The target was constitutive lysine decarboxylase 2 from bacteria, and the binder was a nanobody; each chain is numbered sequentially from its first residue.

Target sequence, which may be one domain of the protein: MIRQHQLPQLMLSAFDVLPEMKMTPHHAWQRQIKGEVETIELENLVGRISANMILPYPPGVPLLMPGEMITEESRAVLDFLLMLCSIGRHYPGFETDIHGAKRDEDGVYRVRVLKNDERLAR

Starting nanobody, the first incumbent: QVQLQESGGGLVEAGGSLRLSCLGSGLTFIFMFDGWFRQAPGKEREFVASILTLFGSTNYADSVKGRFTISRDNAKNTVYLQMSSLKPEDTAVYYCAGMDYEGNDVWGQGTQVTVSS

Predicted starting complex, target first:
Amino acid sequence: MIRQHQLPQLMLSAFDVLPEMKMTPHHAWQRQIKGEVETIELENLVGRISANMILPYPPGVPLLMPGEMITEESRAVLDFLLMLCSIGRHYPGFETDIHGAKRDEDGVYRVRVLKNDERLAR
Amino acid sequence: QVQLQESGGGLVEAGGSLRLSCLGSGLTFIFMFDGWFRQAPGKEREFVASILTLFGSTNYADSVKGRFTISRDNAKNTVYLQMSSLKPEDTAVYYCAGMDYEGNDVWGQGTQVTVSS
């Protein structure tokens, strides 16, 4: 069982190093509308640009905006999300709803990211 | 089922003004984004303006900056596009769109705007 004091400290750690803004949320939405998105496993998010807002509920505060990327320096944000995903396995009844991430039938959480596109490197 | 319906399109002389409205109906619905897109005959649909609903930031295509303004009335669940200094090049079908917090896009049916010389 997660002790009451550990979860608030983990949340504070997740805000110490913020994800990197690679493009505005507006530009990310334009990419998503063009279909330039793909779905990946949540654990593989480092180095990918999120297509969606990722928002654990509760408390309903966004951890990742469309167009932001988690780096190795901000990996704590991903670790927090993965911890939330594991809560339902170890503590039934305490599952956190994570908007922007879907738990598939295999139990794996997946998220939508912008496609890596050689045209962006030009 | 959430639906978007545009209104306010029509024929207007160059240099004129027009205000488009986009009404959301169905279940109470909160979008993360609201936006306007347009499509002229024979061309691909292009971005016009967007607003990030919670934070109020806006973005505009370069071709409309300074002439068009997007806004939202949350109480009426309505998005507006105030268009001024209209040009024949602005002639198109205008679509409103929204993206919900799950990443789903909802589109309106479109409203025709025709700008005569």
């Amino acid at each position: 069982m997660i002790r009451q004091h550990q979860l608030p400290q983990l949340m504070l750690s997740a805000f110490d190093v913020l994800p990197e803004m690679k493009m505005t949320p507006h530009h990310a939405w334009q990419r998503q509308i063009k279909g330039e998105v793909e779905t990946i496993e949540l654990e593989n998010l480092v180095g990918r640009i999120s297509a969606n807002m990722i928002l654990p509920y509760p408390p309903g505060v966004p951890l990742l905006m469309p167009g932001e990327m988690i780096t190795e320096e901000s990996r704590a944000v991903l670790d927090f999300l993965l911890m939330l995903c594991s809560i339902g396995r170890h503590y039934p009844g305490f599952e956190t709803d994570i908007h922007g991430a879907k738990r598939d039938e295999d139990g794996v959480y997946r998220v939508r990211v912008l496609k890596n596109d050689e045209r962006l490197a030009r | 089922q959430v639906q978007l319906q545009e209104s306010g399109g029509g024929l207007v002389e160059a240099g004129g003004s027009l205000r488009l409205s986009c009404l959301g109906s169905g279940l109470t619905f909160i979008f993360m984004f609201d936006g306007w897109f347009r499509q002229a005959p024979g061309k691909e649909r292009e971005f016009v303006a967007s607003i990030l609903t919670l934070f109020g930031s806006t973005n505009y295509a370069d071709s409309v900056k300074g002439r068009f303004t997007i806004s939202r009335d949350n109480a009426k669940n309505t998005v507006y596009l105030q268009m001024s200094s209209l040009k024949p090049e602005d002639t198109a079908v205008y679509y409103c769109a929204g993206m919900d917090y799950e990443g789903n896009d909802v589109w309106g049916q479109g409203t025709q705007v025709t700008v005569s010389s």

All structures and outcomes described here were computed with a structure prediction model, not measured, and real binding may differ.

## S50G with Y101F

The first variant carried two changes. S50, in CDR2, hydrogen-bonded to the target's H26 and lay against its W29; glycine removes the side chain. Y101, in CDR3, rested on the target's M53; phenylalanine keeps the ring but drops the hydroxyl.

The variant was predicted to bind far worse than the starting design, which remained the incumbent. The model gave no reliable placement for either new residue. Loss of the serine's polar group is a likely contributor, but the pair leaves the two effects unseparated.

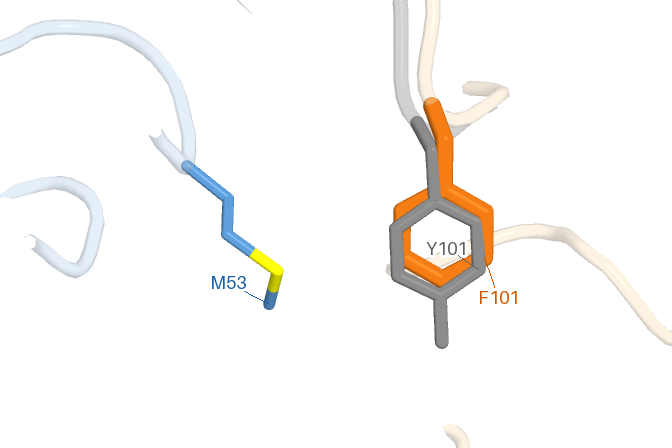
Y101F near the target's M53, with the variant laid onto the earlier design's pose; the old side chain is gray, the new one orange and the target's residues blue. These views use one predicted model apiece and draw its polar contacts as dashes; the description keeps to bonds found in a majority of the models.

## A97G with E102Y

Both changes fell in CDR3. A97 made a small contact with the target's W29, which glycine would reduce. E102 hydrogen-bonded to the target's H99 and lay against it; tyrosine replaces its negative charge with a large aromatic ring.

This variant ranked worse than the incumbent, which was kept. Its interface was not modelled with confidence, so no new contacts can be read. Losing the acidic group beside H99 may have contributed, though A97G could equally have done so.

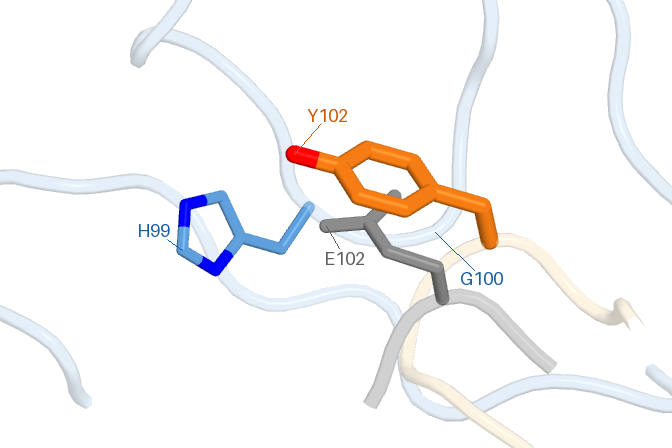
E102Y beside the target's H99 and G100.

## S50A

Here S50 changed alone. Alanine is close to serine in size but lacks the hydroxyl, and so cannot make the side-chain hydrogen bond to the target's H26. The contact with W29 could in principle survive.

The variant was predicted to bind far worse, and the incumbent stood. No trustworthy pose was obtained. Because this was the only change, the loss can be assigned to position 50, and the missing hydroxyl is the probable cause.

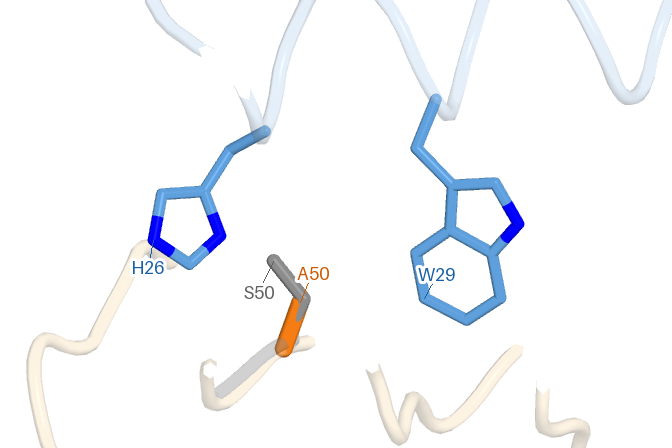
S50A near the target's H26 and W29, with the variant laid onto the earlier design's pose.

## S50L with T58L

Two CDR2 residues became leucine. At position 50, a bulky hydrophobic side chain took the place of the serine that bonded to H26 and touched W29. T58 had only a marginal contact with the target's H26.

The result was again a far worse rank, with the incumbent unchanged. Neither leucine was placed confidently. Leucine at position 50 is both larger than serine and unable to hydrogen-bond through its side chain, which plausibly hurt, but the share due to T58L is unknown.

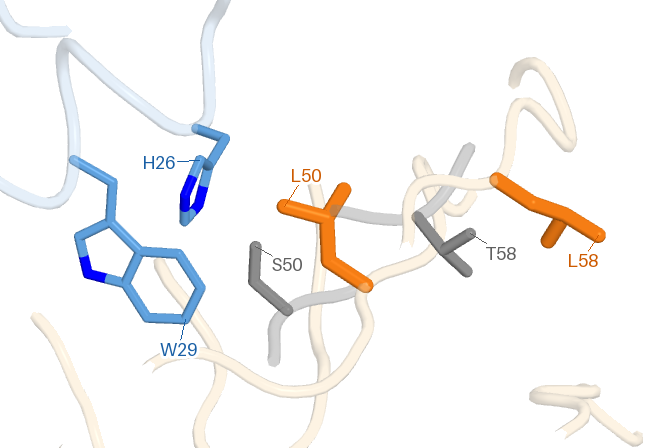
S50L and T58L near the target's H26 and W29.

## S50N

This single change kept a polar side chain at position 50 but made it larger. The serine it replaced held the hydrogen bond to the target's H26 and the contact with W29.

Asparagine was predicted to bind far worse than serine, so the incumbent was retained. The model did not settle on a dependable interface. Polarity alone was evidently not enough in the prediction; the additional size may have been poorly accommodated.

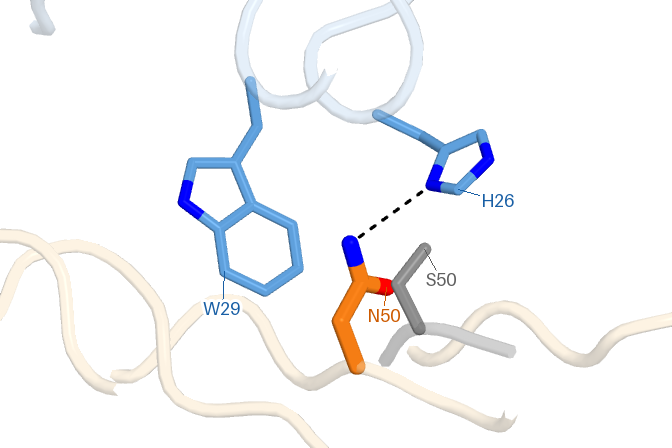
S50N near the target's H26 and W29.

## L52D

L52, also in CDR2, made a hydrophobic contact with the target's P25. The change to aspartate put a negative charge in its place.

This variant ranked far worse, and the incumbent stayed. The new residue's position could not be resolved with confidence. A charged side chain is a poor substitute for leucine against proline, which probably explains much of the loss.

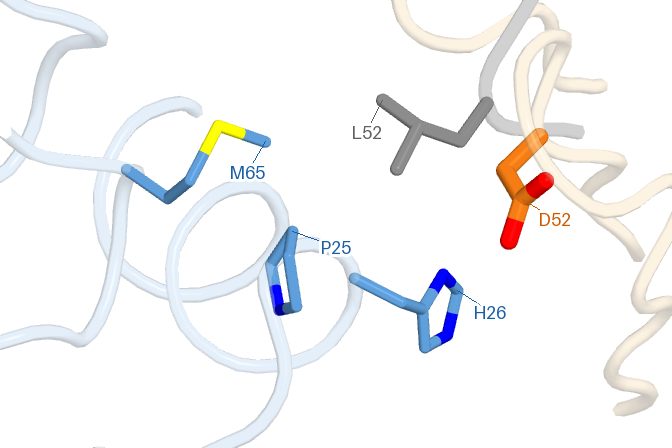
L52D near the target's P25, H26 and M65.

## D105Y

D105, near the end of CDR3, hydrogen-bonded to both W29 and Q32 of the target. Tyrosine exchanges this compact acidic side chain for a much larger aromatic one.

The variant was predicted to bind far worse, leaving the incumbent in place. No contacts could be assigned reliably to Y105. The likeliest difficulty is the bulk of the ring where a small polar group had been.

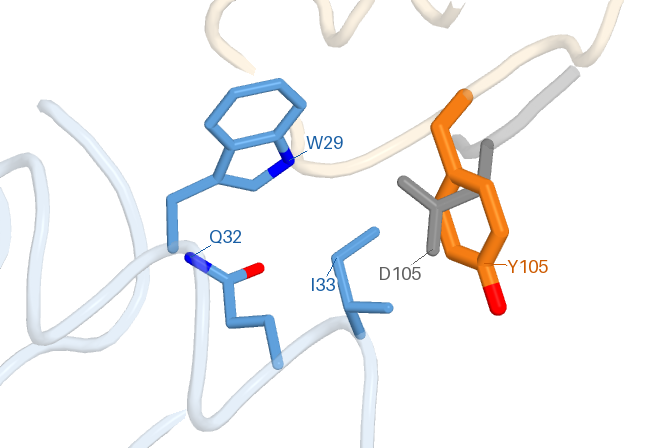
D105Y near the target's W29, Q32 and I33.

## G35S with D105R

G35, in CDR1, came only marginally near the target's W29, and serine adds a small polar side chain there. At D105, which bonded to W29 and Q32, arginine brings a long, positively charged one.

The pair ranked far worse than the incumbent, which was not replaced. The model offered no confident interface. Arginine's size and its positive charge, close to the target's K34, may both have been unfavorable, although the effect of G35S was not isolated.

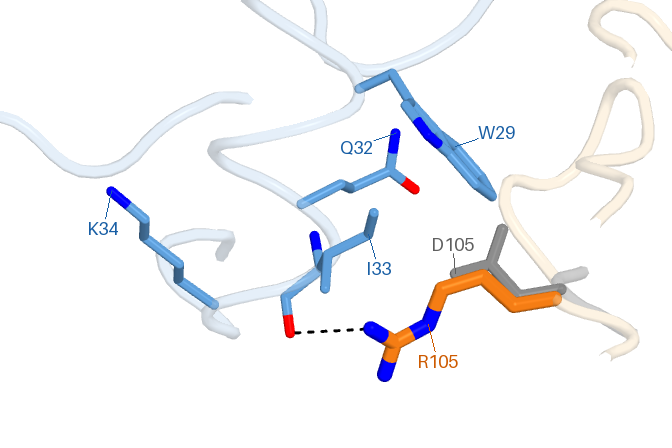
D105R near the target's W29, Q32, I33 and K34.

## M32I

M32, in CDR1, lay against the target's M53 and P66. Isoleucine keeps the position hydrophobic with a shorter, branched side chain.

This variant was predicted to bind better and became the incumbent, so later variants carried I32. The new residue still touched M53 but no longer P66. The contact list therefore does not explain the gain; a more compact hydrophobic group may simply have suited the site.

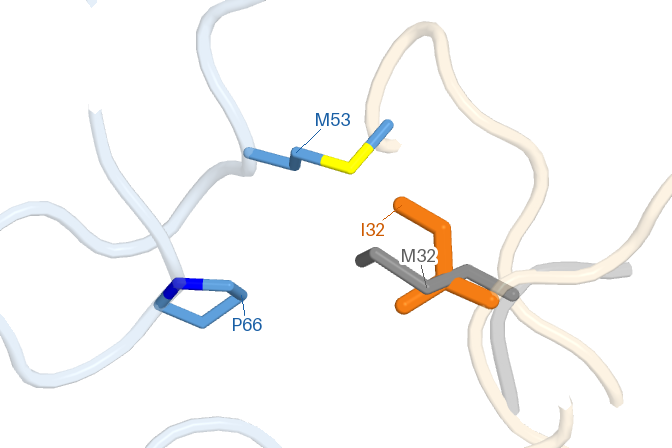
M32I near the target's M53 and P66.

## G103L

G103, in CDR3, formed hydrogen bonds from its backbone to the target's Q32 and R112. Leucine adds a sizeable hydrophobic side chain to a residue that had none.

The variant ranked far worse, and the incumbent with I32 was kept. L103 retained the backbone hydrogen bond to Q32 and touched Q32, A51, N52 and R112, but the hydrogen bond to R112 was gone. Elsewhere, F33 gained P66 and the backbone of Y101 gained a hydrogen bond to N52, while E102 lost H99 and W107 lost I33. The added bulk probably disturbed its surroundings more than its own contacts repaid.

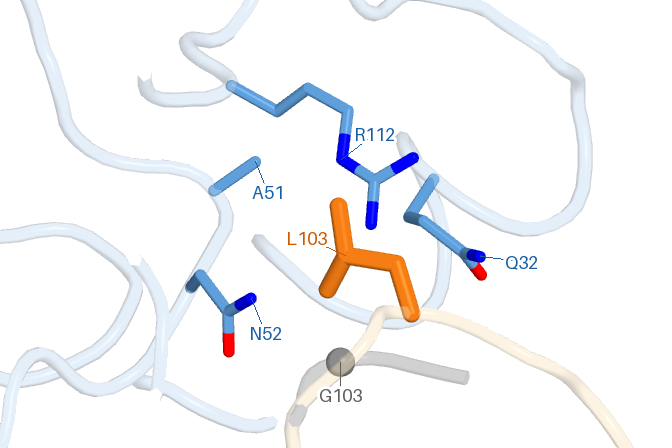
G103L near the target's Q32, A51, N52 and R112.

## F33L with D34V

Two neighboring CDR1 residues changed together. F33 lay against P25, H26 and W29 of the target; leucine is smaller and not aromatic. D34 scarcely met W29, and valine removes its charge.

The pair was predicted to bind better and was carried forward as the incumbent, now with I32, L33 and V34. L33 kept all three contacts, and V34 remained marginal. I32 regained P66, and N59 gained a hydrogen bond to Q30. A smaller hydrophobic residue at position 33 seems to have been sufficient, but the gain cannot be divided between the two changes.

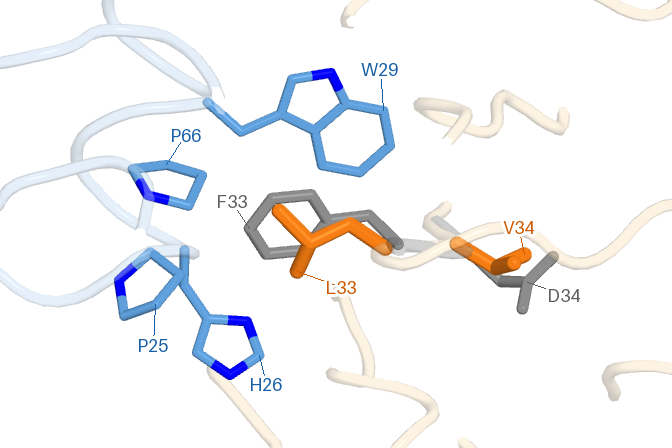
F33L and D34V near the target's P25, H26, W29 and P66.

## L33F with S50H

One change restored phenylalanine at position 33, where leucine touched P25, H26 and W29. The other replaced S50, with its hydrogen bond to H26 and contact with W29, by the larger, aromatic histidine.

This variant ranked far worse, and the incumbent held. F33 met P25, W29 and P66 but not H26, while H50 preserved the hydrogen bond to H26 and the contact with W29. L54 gained P62; I32 lost P66, N59 its hydrogen bond to Q30, and E102 its packing against H99. Histidine's size may have strained the site despite the surviving hydrogen bond, though L33F could have contributed.

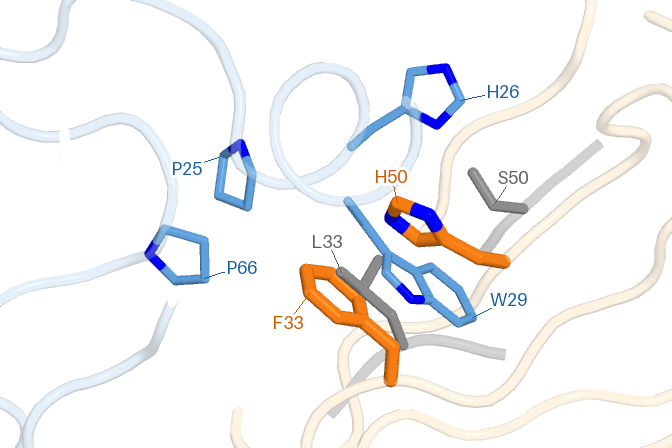
L33F and S50H near the target's P25, H26, W29 and P66.

## I32Q with G35F

Both changes were in CDR1. I32 made hydrophobic contact with the target's M53 and P66, and glutamine is polar. G35, marginal to W29, became a large phenylalanine.

The variant was predicted to bind far worse, so the incumbent did not change. Neither residue was placed with confidence. Glutamine's polarity suits M53 and P66 less well, and phenylalanine adds much bulk; either could underlie the result.

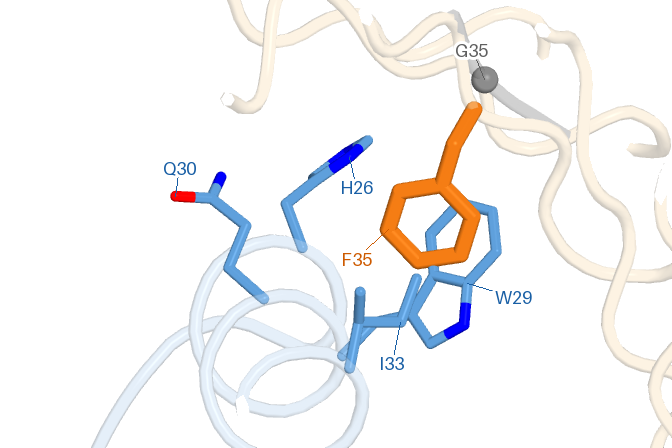
G35F near the target's H26, W29, Q30 and I33, with the variant laid onto the earlier design's pose.

## N59L with E102T

N59, in CDR2, touched H26 and hydrogen-bonded to Q30. Leucine is hydrophobic and cannot make that bond through its side chain. E102, in CDR3, bonded to H99 and lay against it; threonine is smaller and uncharged.

This variant ranked level with the incumbent, which was retained. L59 touched H26 and H27, whereas T102 was only marginally near N52 and G100. New hydrophobic contact at position 59 may have offset the lost polar ones, but the pairing hides the individual effects.

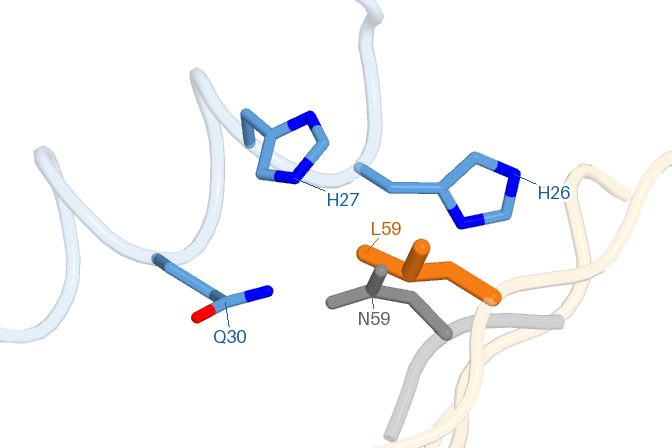
N59L near the target's H26, H27 and Q30.

## A97W with Y101I

In CDR3, A97 made its small contact with W29, and tryptophan is far larger. Y101 rested on M53; isoleucine remains hydrophobic but loses the aromatic ring and hydroxyl.

The pair was predicted to bind far worse than the incumbent, which stayed. The interface was again too uncertain to read. Tryptophan's bulk in place of alanine is a plausible cause, but Y101I cannot be excluded.

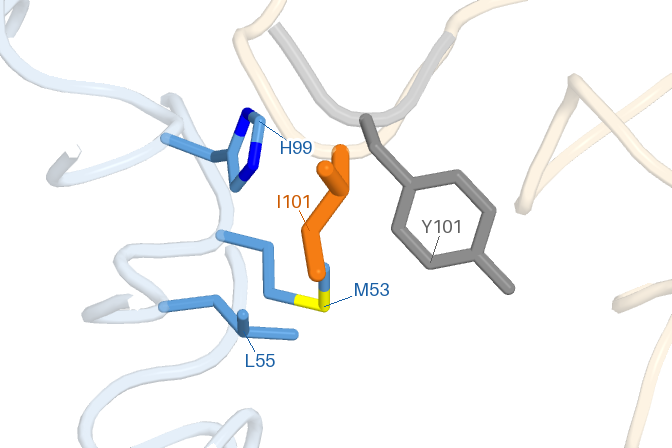
Y101I near the target's M53, L55 and H99, with the variant laid onto the earlier design's pose.

## I32L

I32 touched the target's M53 and P66. Leucine has the same size and hydrophobic character, with its branch placed differently.

No real difference in rank emerged, and the incumbent was kept. L32 touched M53 and P66 and added M65. The similar chemistry of the two residues fits this result; the extra contact brought no predicted benefit.

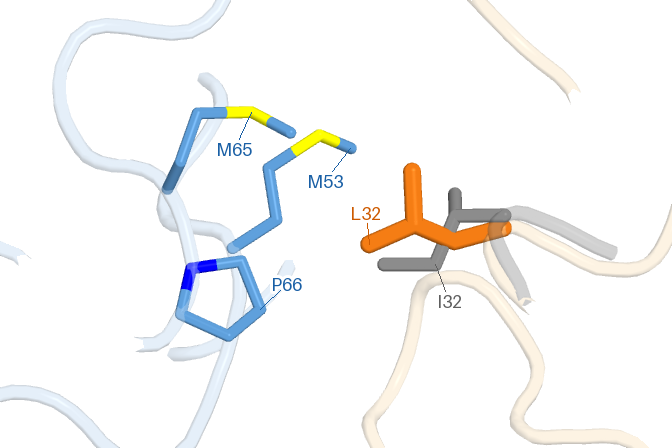
I32L near the target's M53, M65 and P66.

## F55D with D105N

F55, in CDR2, touched the target's I2, and aspartate replaces its ring with a charge. D105 hydrogen-bonded to W29 and Q32; asparagine is similar in size but neutral.

The variant ranked better and became the incumbent, adding D55 and N105 to the earlier changes. D55 had no steady contact with the target, while N105 kept both hydrogen bonds. The preserved polar contacts suggest that position 105 does not need a negative charge, but they do not explain the improvement.

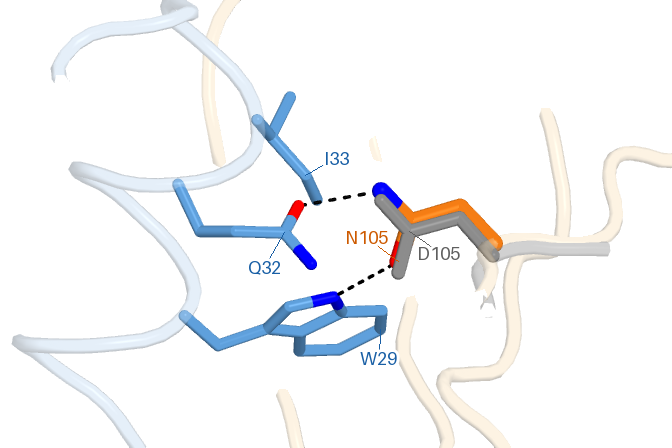
D105N near the target's W29, Q32 and I33.

## L33M with E102D

L33 touched P25, H26 and W29; methionine is also hydrophobic, but longer. E102 bonded to H99, lay against it, and used its side chain to bond to the backbone of G100. Aspartate keeps the charge on a shorter side chain.

The variant was predicted to bind about as well as the incumbent, which was therefore retained. M33 kept all three contacts. D102 kept H99 but lost the bond to G100, perhaps because of its shorter reach.

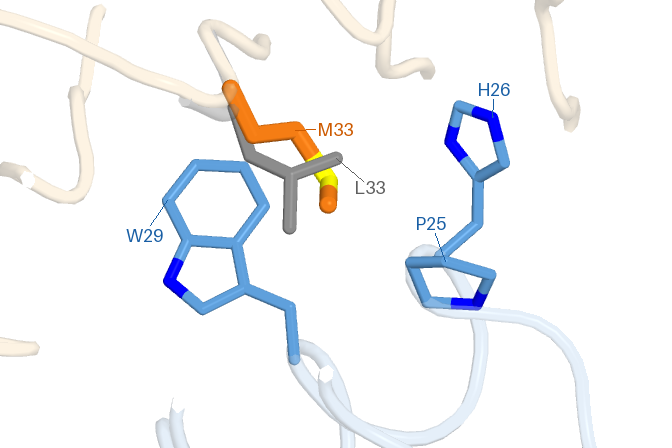
L33M near the target's P25, H26 and W29.

## The resulting design

The best design overall combined M32I, F33L, D34V, F55D and D105N. It was predicted to bind far better than the starting nanobody, with a confidently modelled interface.

Final nanobody: QVQLQESGGGLVEAGGSLRLSCLGSGLTFIFILVGWFRQAPGKEREFVASILTLDGSTNYADSVKGRFTISRDNAKNTVYLQMSSLKPEDTAVYYCAGMDYEGNNVWGQGTQVTVSS

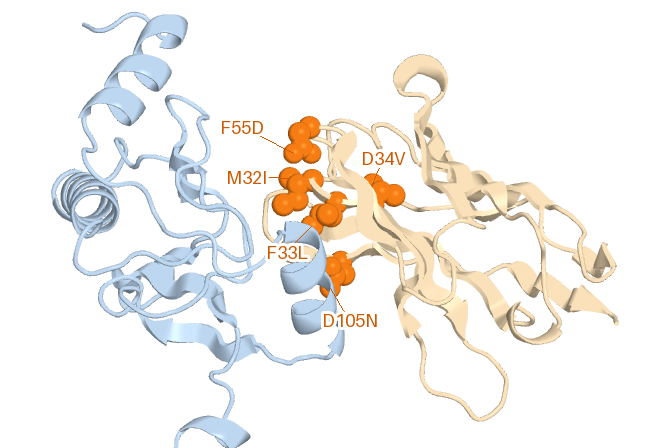
The whole final complex, with the target pale blue, the binder pale orange, and the side chains that differ from the start shown as orange spheres.

## What this target favors in a binder

The predictions favor a small hydroxyl-bearing residue at position 50, facing the target's H26 and W29. Every replacement of S50 ranked far worse, including alanine and asparagine alone. Around it, they favor hydrophobic side chains: leucine at 52 against P25, isoleucine or leucine at 32 against M53 and P66, and leucine or methionine at 33 against P25, H26 and W29.

In CDR3, position 105 favors a compact polar residue that can hydrogen-bond to W29 and Q32. Asparagine served in an improved pair, whereas tyrosine, and arginine in a pair, ranked far worse. Glycine is favored at 103, where the backbone meets Q32 and R112. Glutamate or aspartate at 102 can engage H99, but that contact may be dispensable, since threonine ranked level alongside N59L.

Charge at 52 and bulk at 50, 103 or 105 are best avoided. Alanine at 97 and tyrosine at 101 are sensible to keep, although their replacements were tested only in pairs, so their separate importance remains open.